# Reshaping a nanobody interface on a Nif11 domain

A phenylalanine, flanked in its loop by a glycine and an aspartate, marks the binding site on the target, a Nif11 domain-containing protein from Burkholderiales. Around it lie nonpolar helix surfaces and several acidic residues. The binder is a nanobody of 121 residues. All structures and binding effects described here are computed, and none is measured.

Target sequence: MSQAVTAFRKFANDNPEVQRELIQITEAAQGFDLTALTALAQRENFNISVQELEAFMAEMADNDELSDFELEMVAAGTPIVCGNTGL

Starting nanobody: QVQLVESGGGSVQAGGSLRLSCAASGYTDSIIAMAWFRQAPGKGDERVAVILPGSGRTNYADSVKGRFTISQDNAKNTVYLQMNSLKPEDTALYYCASLSLGGHYLLYSNWGQGTQVTVSS

A model of the two together, with the target as the first chain:
């Protein structure tokens, strides 16, 4: 995991307003829009590429250092494959 | 790719318990998280519980905290939802879904057909 991703994670985990914005982005996209997430990080002066964030997300299942907030982010997604909401 | 099959639903009186199972098959190496969702009549989908298979970390909706427990058996590629102290408002179609990375998007992209849970007063 890159130093930039590590720094952004700490920042987000310490900032409830940022946490709320990240949750809103995830809910609006019905998933993790990595471009929108990196744009937020860059606005806060964290130089994170989409590729760095993709690498972190790919390793997330094995990461036992995830915070409770980060786990909530994983939970905020909805199943987009159900797209027309007809179960 | 990934196939998910739910089982364990049924009818129960309020206060009762049920245990749901979700068996995953196919290319399961790409799964980052497994989740249980439910859809009640006239309501949208509600995320109930999430588990990350690698670390075992879990998260629950406030409406089920303390009553429902998500767990896994990695040897069987199966997740479970233990539902205790069931209420009529828990009546819904319960389905599991898997979170996987696709392109620049991380989505719950695979889901099962669901198993019905009915709780009568």
């Amino acid at each position: 995991m890159s130093q930039a991703v590590t720094a952004f994670r700490k920042f987000a985990n310490d900032n409830p307003e940022v946490q709320r914005e990240l949750i809103q982005i995830t809910e609006a996209a019905q998933g993790f829009d990595l471009t929108a997430l990196t744009a937020l990080a860059q606005r806060e002066n964290f130089n994170i590429s989409v590729q760095e964030l993709e690498a972190f997300m790919a390793e997330m299942a094995d990461n036992d250092e995830l915070s409770d907030f980060e786990l909530e982010m994983v939970a905020a997604g909805t199943p987009i494959v159900c797209g027309n909401t007809g179960l | 790719q990934v196939q998910l099959v739910e089982s364990g639903g049924g009818s129960v009186q309020a206060g009762g318990s049920l245990r749901l199972s979700c068996a995953a098959s196919g290319y399961t190496d790409s799964i980052i998280a497994m989740a249980w969702f439910r859809q009640a009549p006239g309501k949208g989908d509600e995320r109930v519980a999430v588990i990350l298979p690698g670390s075992g970390r879990t998260n629950y909706a406030d409406s089920v905290k303390g009553r429902f427990t998500i767990s896994q058996d990695n040897a069987k590629n199966t997740v479970y939802l233990q539902m205790n102290s069931l209420k009529p408002e828990d009546t819904a179609l319960y389905y599991c879904a898997s979170l996987s990375l696709g392109g620049h998007y991380l989505l719950y992209s695979n889901w099962g057909q669901g198993t019905q849970v009915t709780v009568s007063s």

Both chains are numbered sequentially, without an antibody numbering scheme. Each round applies its changes to the baseline, the best design so far, and is compared with it.

## Round 1: L52I/L99A/G103Y

If L52I/L99A/G103Y is made, the binder is predicted to bind worse. In the baseline, CDR2 Leu52 rests against target Met60, Ala61 and Leu71, while CDR3 Leu99 and Gly103 only graze the target. The variant has no reliable pose, so its contacts are unknown. Isoleucine branches closer to the backbone than leucine and may fit this patch poorly, though the other changes could also be responsible.

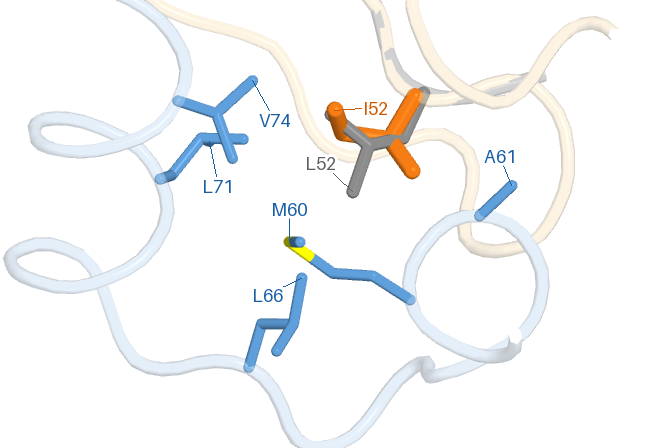
L52I laid onto the earlier pose near target Met60, Ala61 and Leu71, with the old side chain gray, the new one orange and target residues blue. In every panel, a dashed line is a polar contact in that particular model; the text follows the consensus of the predictions, so the two can differ.

## Round 2: S55D/L107I

The bottom line on S55D/L107I is poorer predicted binding. Binder Ser55 shares a backbone hydrogen bond with target Ala61 and lies against target Asp64, while binder Leu107 touches target Ile80. No dependable complex emerges. Placing an aspartate beside an acidic loop plausibly causes repulsion.

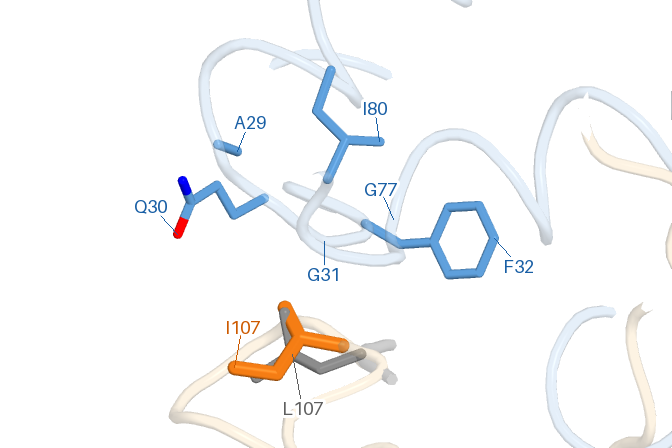
L107I with target Gly31, Phe32 and Ile80.

## Round 3: L52V/R57S/L106N

When introduced into this binder, L52V/R57S/L106N is expected to impair binding, and the pose becomes uncertain. Valine shortens the binder's reach at position 52. Serine gives up the arginine that bonds to the target's Leu66 backbone and forms a salt bridge with its Asp68. Asparagine puts a polar amide where binder Leu106 meets target Phe32 and Met57, a likely penalty on so nonpolar a surface.

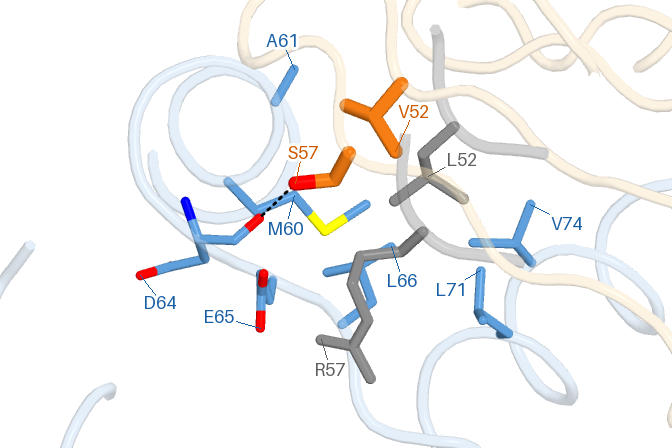
L52V/R57S with target Met60, Ala61, Leu66 and Leu71.

## Round 4: G54M/R57Y

Carrying G54M/R57Y, the binder is predicted to bind worse than the baseline. Binder Gly54 normally pairs its backbone with that of target Ala61. Methionine adds bulk there, while tyrosine replaces the flexible, charged Arg57 with a rigid ring. Without a trustworthy pose, neither change can be singled out.

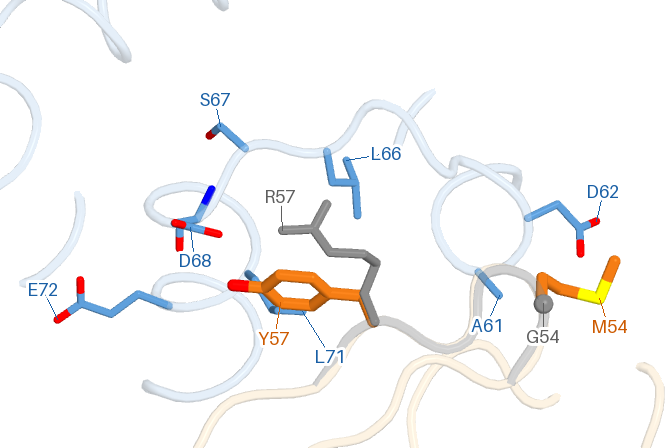
G54M/R57Y laid onto the earlier pose near target Ala61, Leu66, Asp68 and Leu71.

## Round 5: I32Y/N59V/S109F

In this binder, I32Y/N59V/S109F reduces predicted binding. CDR1 Ile32 sits against target Met60, CDR2 Asn59 touches target Leu71, and CDR3 Ser109 has no lasting contact. The variant cannot be placed with confidence. Tyrosine may be too large for the space beside the target's helix, but it is not tested alone.

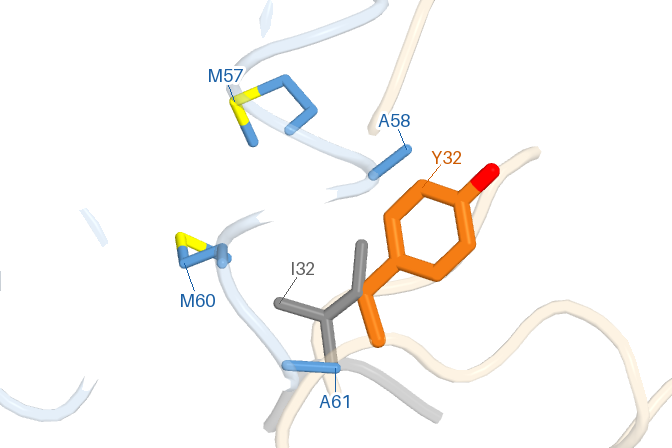
I32Y with target Met57, Ala58, Met60 and Ala61.

## Round 6: R57D/T58M/N110M

If R57D/T58M/N110M is made, the binder is expected to bind less well, again without a settled pose. Binder Thr58 and Asn110 have little or no contact to lose. The likelier cause is the charge reversal at position 57, which would turn attraction to target Asp68 into repulsion.

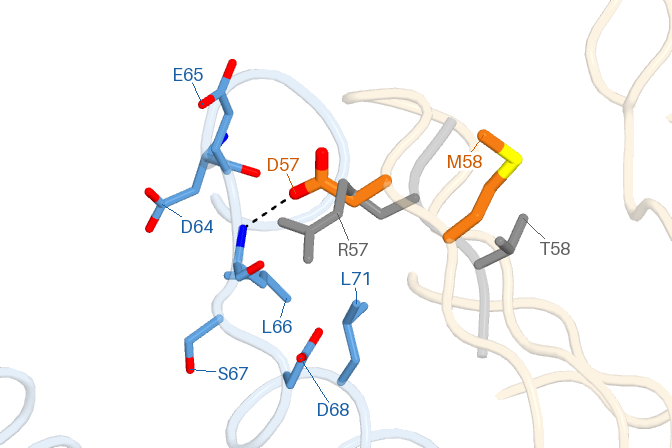
R57D/T58M with target Glu65, Leu66, Asp68 and Leu71.

## Round 7: L101F/L107G

For L101F/L107G, the computed verdict is improved binding. Binder Leu101 touches target Glu54, whereas the larger Phe101 extends along that helix to Met57 and Ala58. Binder Gly107 abandons target Ile80 and just brushes Gly31. Nearby, binder Tyr105 gains hydrogen bonds to the backbone of target Gln30 and Gly31, and binder Ile32 reaches target Ala58. Removing the leucine may let CDR3 settle against the target's loop. Both changes enter the baseline.

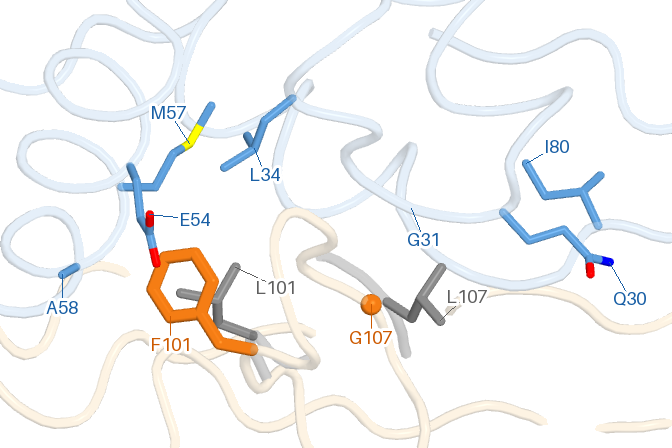
L101F/L107G with target Gly31, Glu54, Met57, Ala58 and Ile80.

## Round 8: G54F/R57Q

When introduced together, G54F/R57Q impairs predicted binding. Phenylalanine adds a ring where the binder's backbone meets target Ala61, and glutamine removes the charge that pairs with target Asp68. No reliable pose is obtained, so the contacts cannot explain the result.

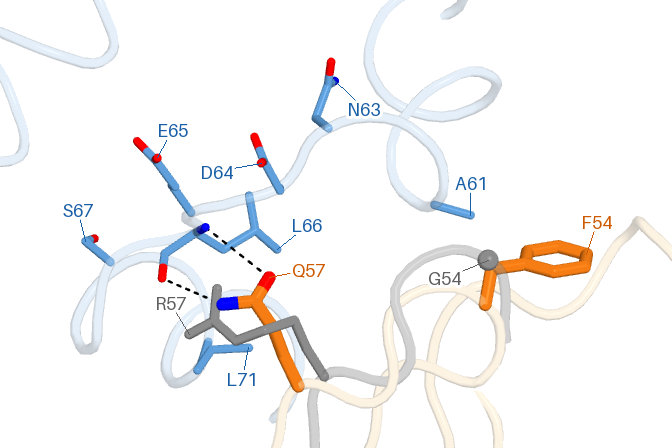
G54F/R57Q with target Ala61, Glu65, Leu66 and Leu71.

## Round 9: I32P/G54I/Y105Q

Carrying I32P/G54I/Y105Q, the binder is predicted to bind far worse than the baseline, and its placement is uncertain. Binder Tyr105 normally lies across target Ala29, Gly31 and Phe32 while hydrogen-bonding to that loop's backbone. Glutamine can form hydrogen bonds but lacks the broad ring. Proline and isoleucine also restrict the backbones of CDR1 and CDR2, so several faults may combine.

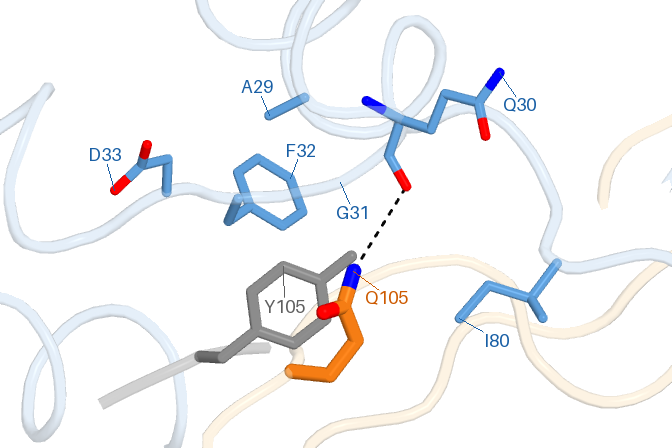
Y105Q with target Ala29, Gln30, Gly31 and Phe32.

## Round 10: R57Q/L99M/G107S

In this binder, R57Q/L99M/G107S boosts predicted binding. Binder Gln57 loses the salt bridge to target Asp68, but keeps the bond to the target's Leu66 backbone and lies along its Glu65, Leu66 and Leu71. Binder Met99 retains leucine's contact with target Phe32 and adds Val74, while binder Ser107 only skims the target. Binder Leu52 trades target Ala61 for Leu66.

The salt bridge thus appears dispensable, and R57Q alone seems an unlikely explanation for round 8. All three changes are kept.

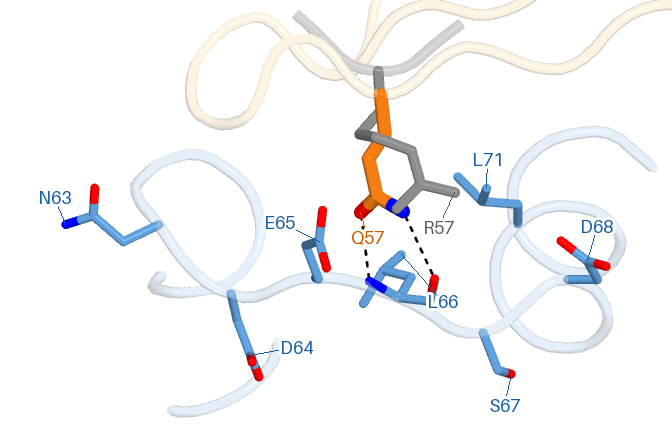
R57Q with target Glu65, Leu66, Asp68 and Leu71.

## Round 11: H104Q/Y105F

If H104Q/Y105F is made, the binder is predicted to bind worse. Binder Gln104 keeps the backbone pairing with target Leu34, but its side chain bonds to target Thr35 instead of Glu54. Binder Phe105 covers the same residues as tyrosine, yet loses the hydrogen bonds to the backbone of target Ala29 and Gln30. Since the ring's packing survives, the lost polar links probably matter.

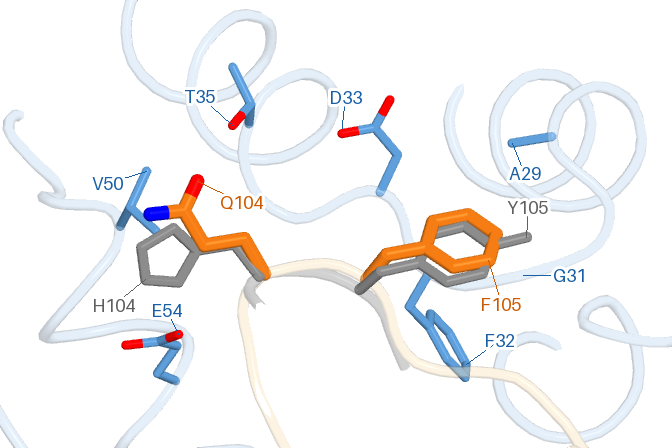
H104Q/Y105F with target Ala29, Phe32, Thr35 and Glu54.

## Round 12: V50I/F101R/L106V/Y108F

The bottom line on V50I/F101R/L106V/Y108F is improved predicted binding. Binder Ile50 adds target Val74 to its contact with Ala75. Binder Val106 preserves both the backbone bond to target Phe32 and the packing against Phe32 and Met57. Binder Phe108 exchanges a hydrogen bond to target Val74 for nonpolar contact. Binder Arg101 covers less than phenylalanine, touching only target Ala58, but brings positive charge to an acidic helix.

Tighter packing around target Val74 may contribute, though no change is isolated. All four pass into the baseline.

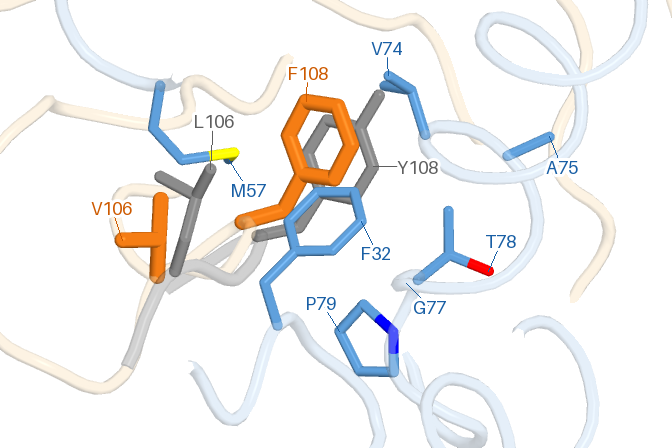
L106V/Y108F with target Phe32, Met57, Val74 and Thr78.

## Round 13: G54F/N59V/S100T

When introduced into this binder, G54F/N59V/S100T leaves predicted binding about the same. Binder Gly54 has lost its bond to target Ala61 in round 12, and Phe54 likewise only grazes the target, so bulk is tolerated here. Binder Val59 settles against target Leu71 as binder Leu52 leaves it, and position 100 stays out of contact. Gains and losses may cancel, and the baseline stands.

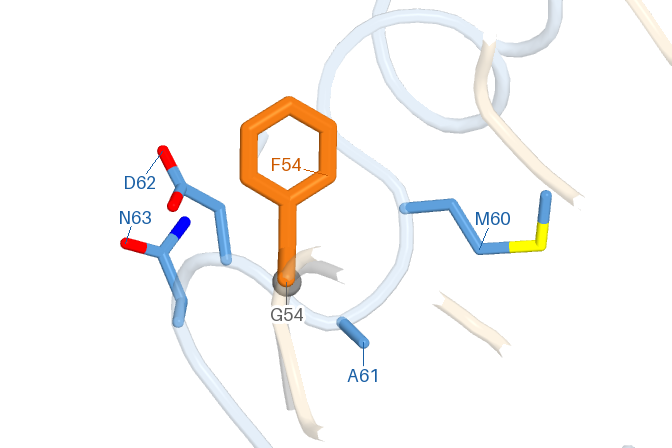
G54F with target Met60, Ala61, Asp62 and Asn63.

## Round 14: D29S/N59V/G102E

Carrying D29S/N59V/G102E, the binder is expected to bind better than the baseline. Binder Val59 again takes over target Leu71, a suitable partner for a nonpolar side chain. Neither Ser29 nor Glu102 touches the target steadily, but binder Arg101 moves from target Ala58 to Glu54, and binder Gly54 regains its bond to target Ala61. Because N59V also appears in the neutral round 13, indirect effects of its partners may matter. All three changes are retained.

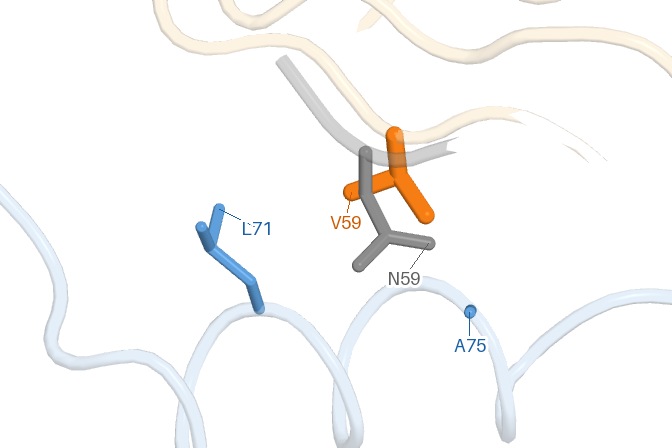
N59V with target Leu71 and Ala75.

## Round 15: S55G/G103F/S107A

In this binder, S55G/G103F/S107A sharply reduces predicted binding. Binder Gly55 loses serine's contact with target Glu65, while Ala107 remains peripheral. Binder Phe103 presses against target Glu54, which loses its salt bridge to binder Arg101 and its side-chain hydrogen bond with binder His104. The ring probably displaces these polar partners, a reading consistent with the G103Y variant in round 1.

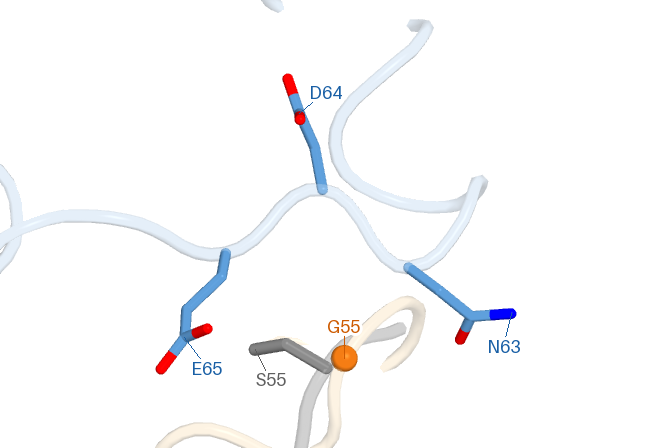
S55G with target Asn63, Asp64 and Glu65.

## Round 16: I50Y/Q57L/V106P

If I50Y/Q57L/V106P is made, the binder is predicted to bind far worse, with no credible pose. Tyrosine may crowd target Val74 and Ala75, and leucine cannot reproduce glutamine's bond to the target's Leu66 backbone. Proline lacks an amide hydrogen, which could break the backbone pairing between binder position 106 and target Phe32.

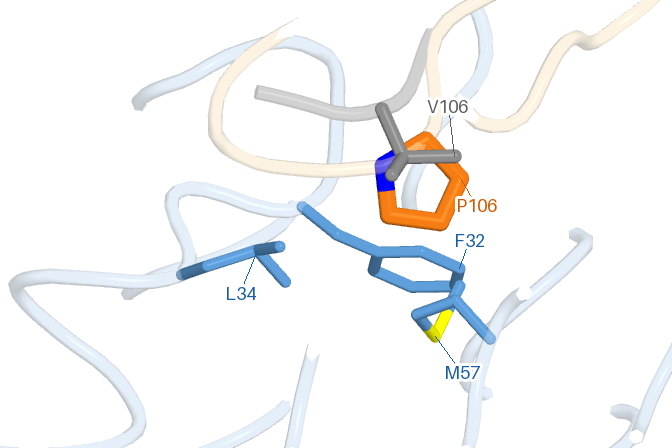
V106P laid onto the earlier pose near target Phe32, Leu34 and Met57.

## What the target wants from a binder

The best design comes from round 14 and carries D29S/V50I/R57Q/N59V/L99M/L101R/G102E/L106V/L107S/Y108F. Its predicted binding is far better than that of the starting nanobody, and its interface is modelled with confidence.

Final nanobody: QVQLVESGGGSVQAGGSLRLSCAASGYTSSIIAMAWFRQAPGKGDERVAIILPGSGQTVYADSVKGRFTISQDNAKNTVYLQMNSLKPEDTALYYCASMSREGHYVSFSNWGQGTQVTVSS

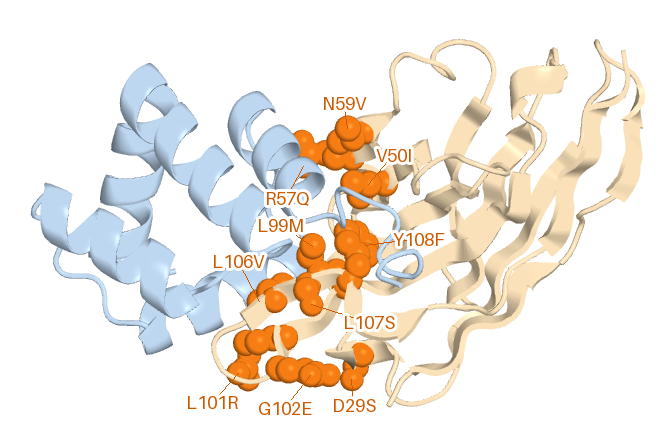
The whole final complex, with the target pale blue, the binder pale orange and side chains that differ from the start as orange spheres.

The predictions favor a CDR3 that pairs its backbone with target Phe32 and Leu34, through binder positions 106 and 104. Valine or leucine suits 106, methionine at 99 adds packing, and tyrosine at 105 supplies both a ring and a hydroxyl to the target's loop. Small residues at 103 and 107 appear to leave room for this fit, while binder Arg101 and His104 engage target Glu54.

Elsewhere, the predictions favor aliphatic side chains at binder positions 50, 52 and 59, against the target's Leu66, Leu71, Val74 and Ala75. Position 57 suits a long hydrogen-bond donor such as glutamine. Binder Phe108 and the framework residues Phe37, Arg47 and Trp111 cover target Thr78 and Pro79.

The changes to avoid, inferred from combined variants, are acidic residues at binder positions 55 and 57, rings at 50 and 103, asparagine or proline at 106, and loss of the Tyr105 hydroxyl.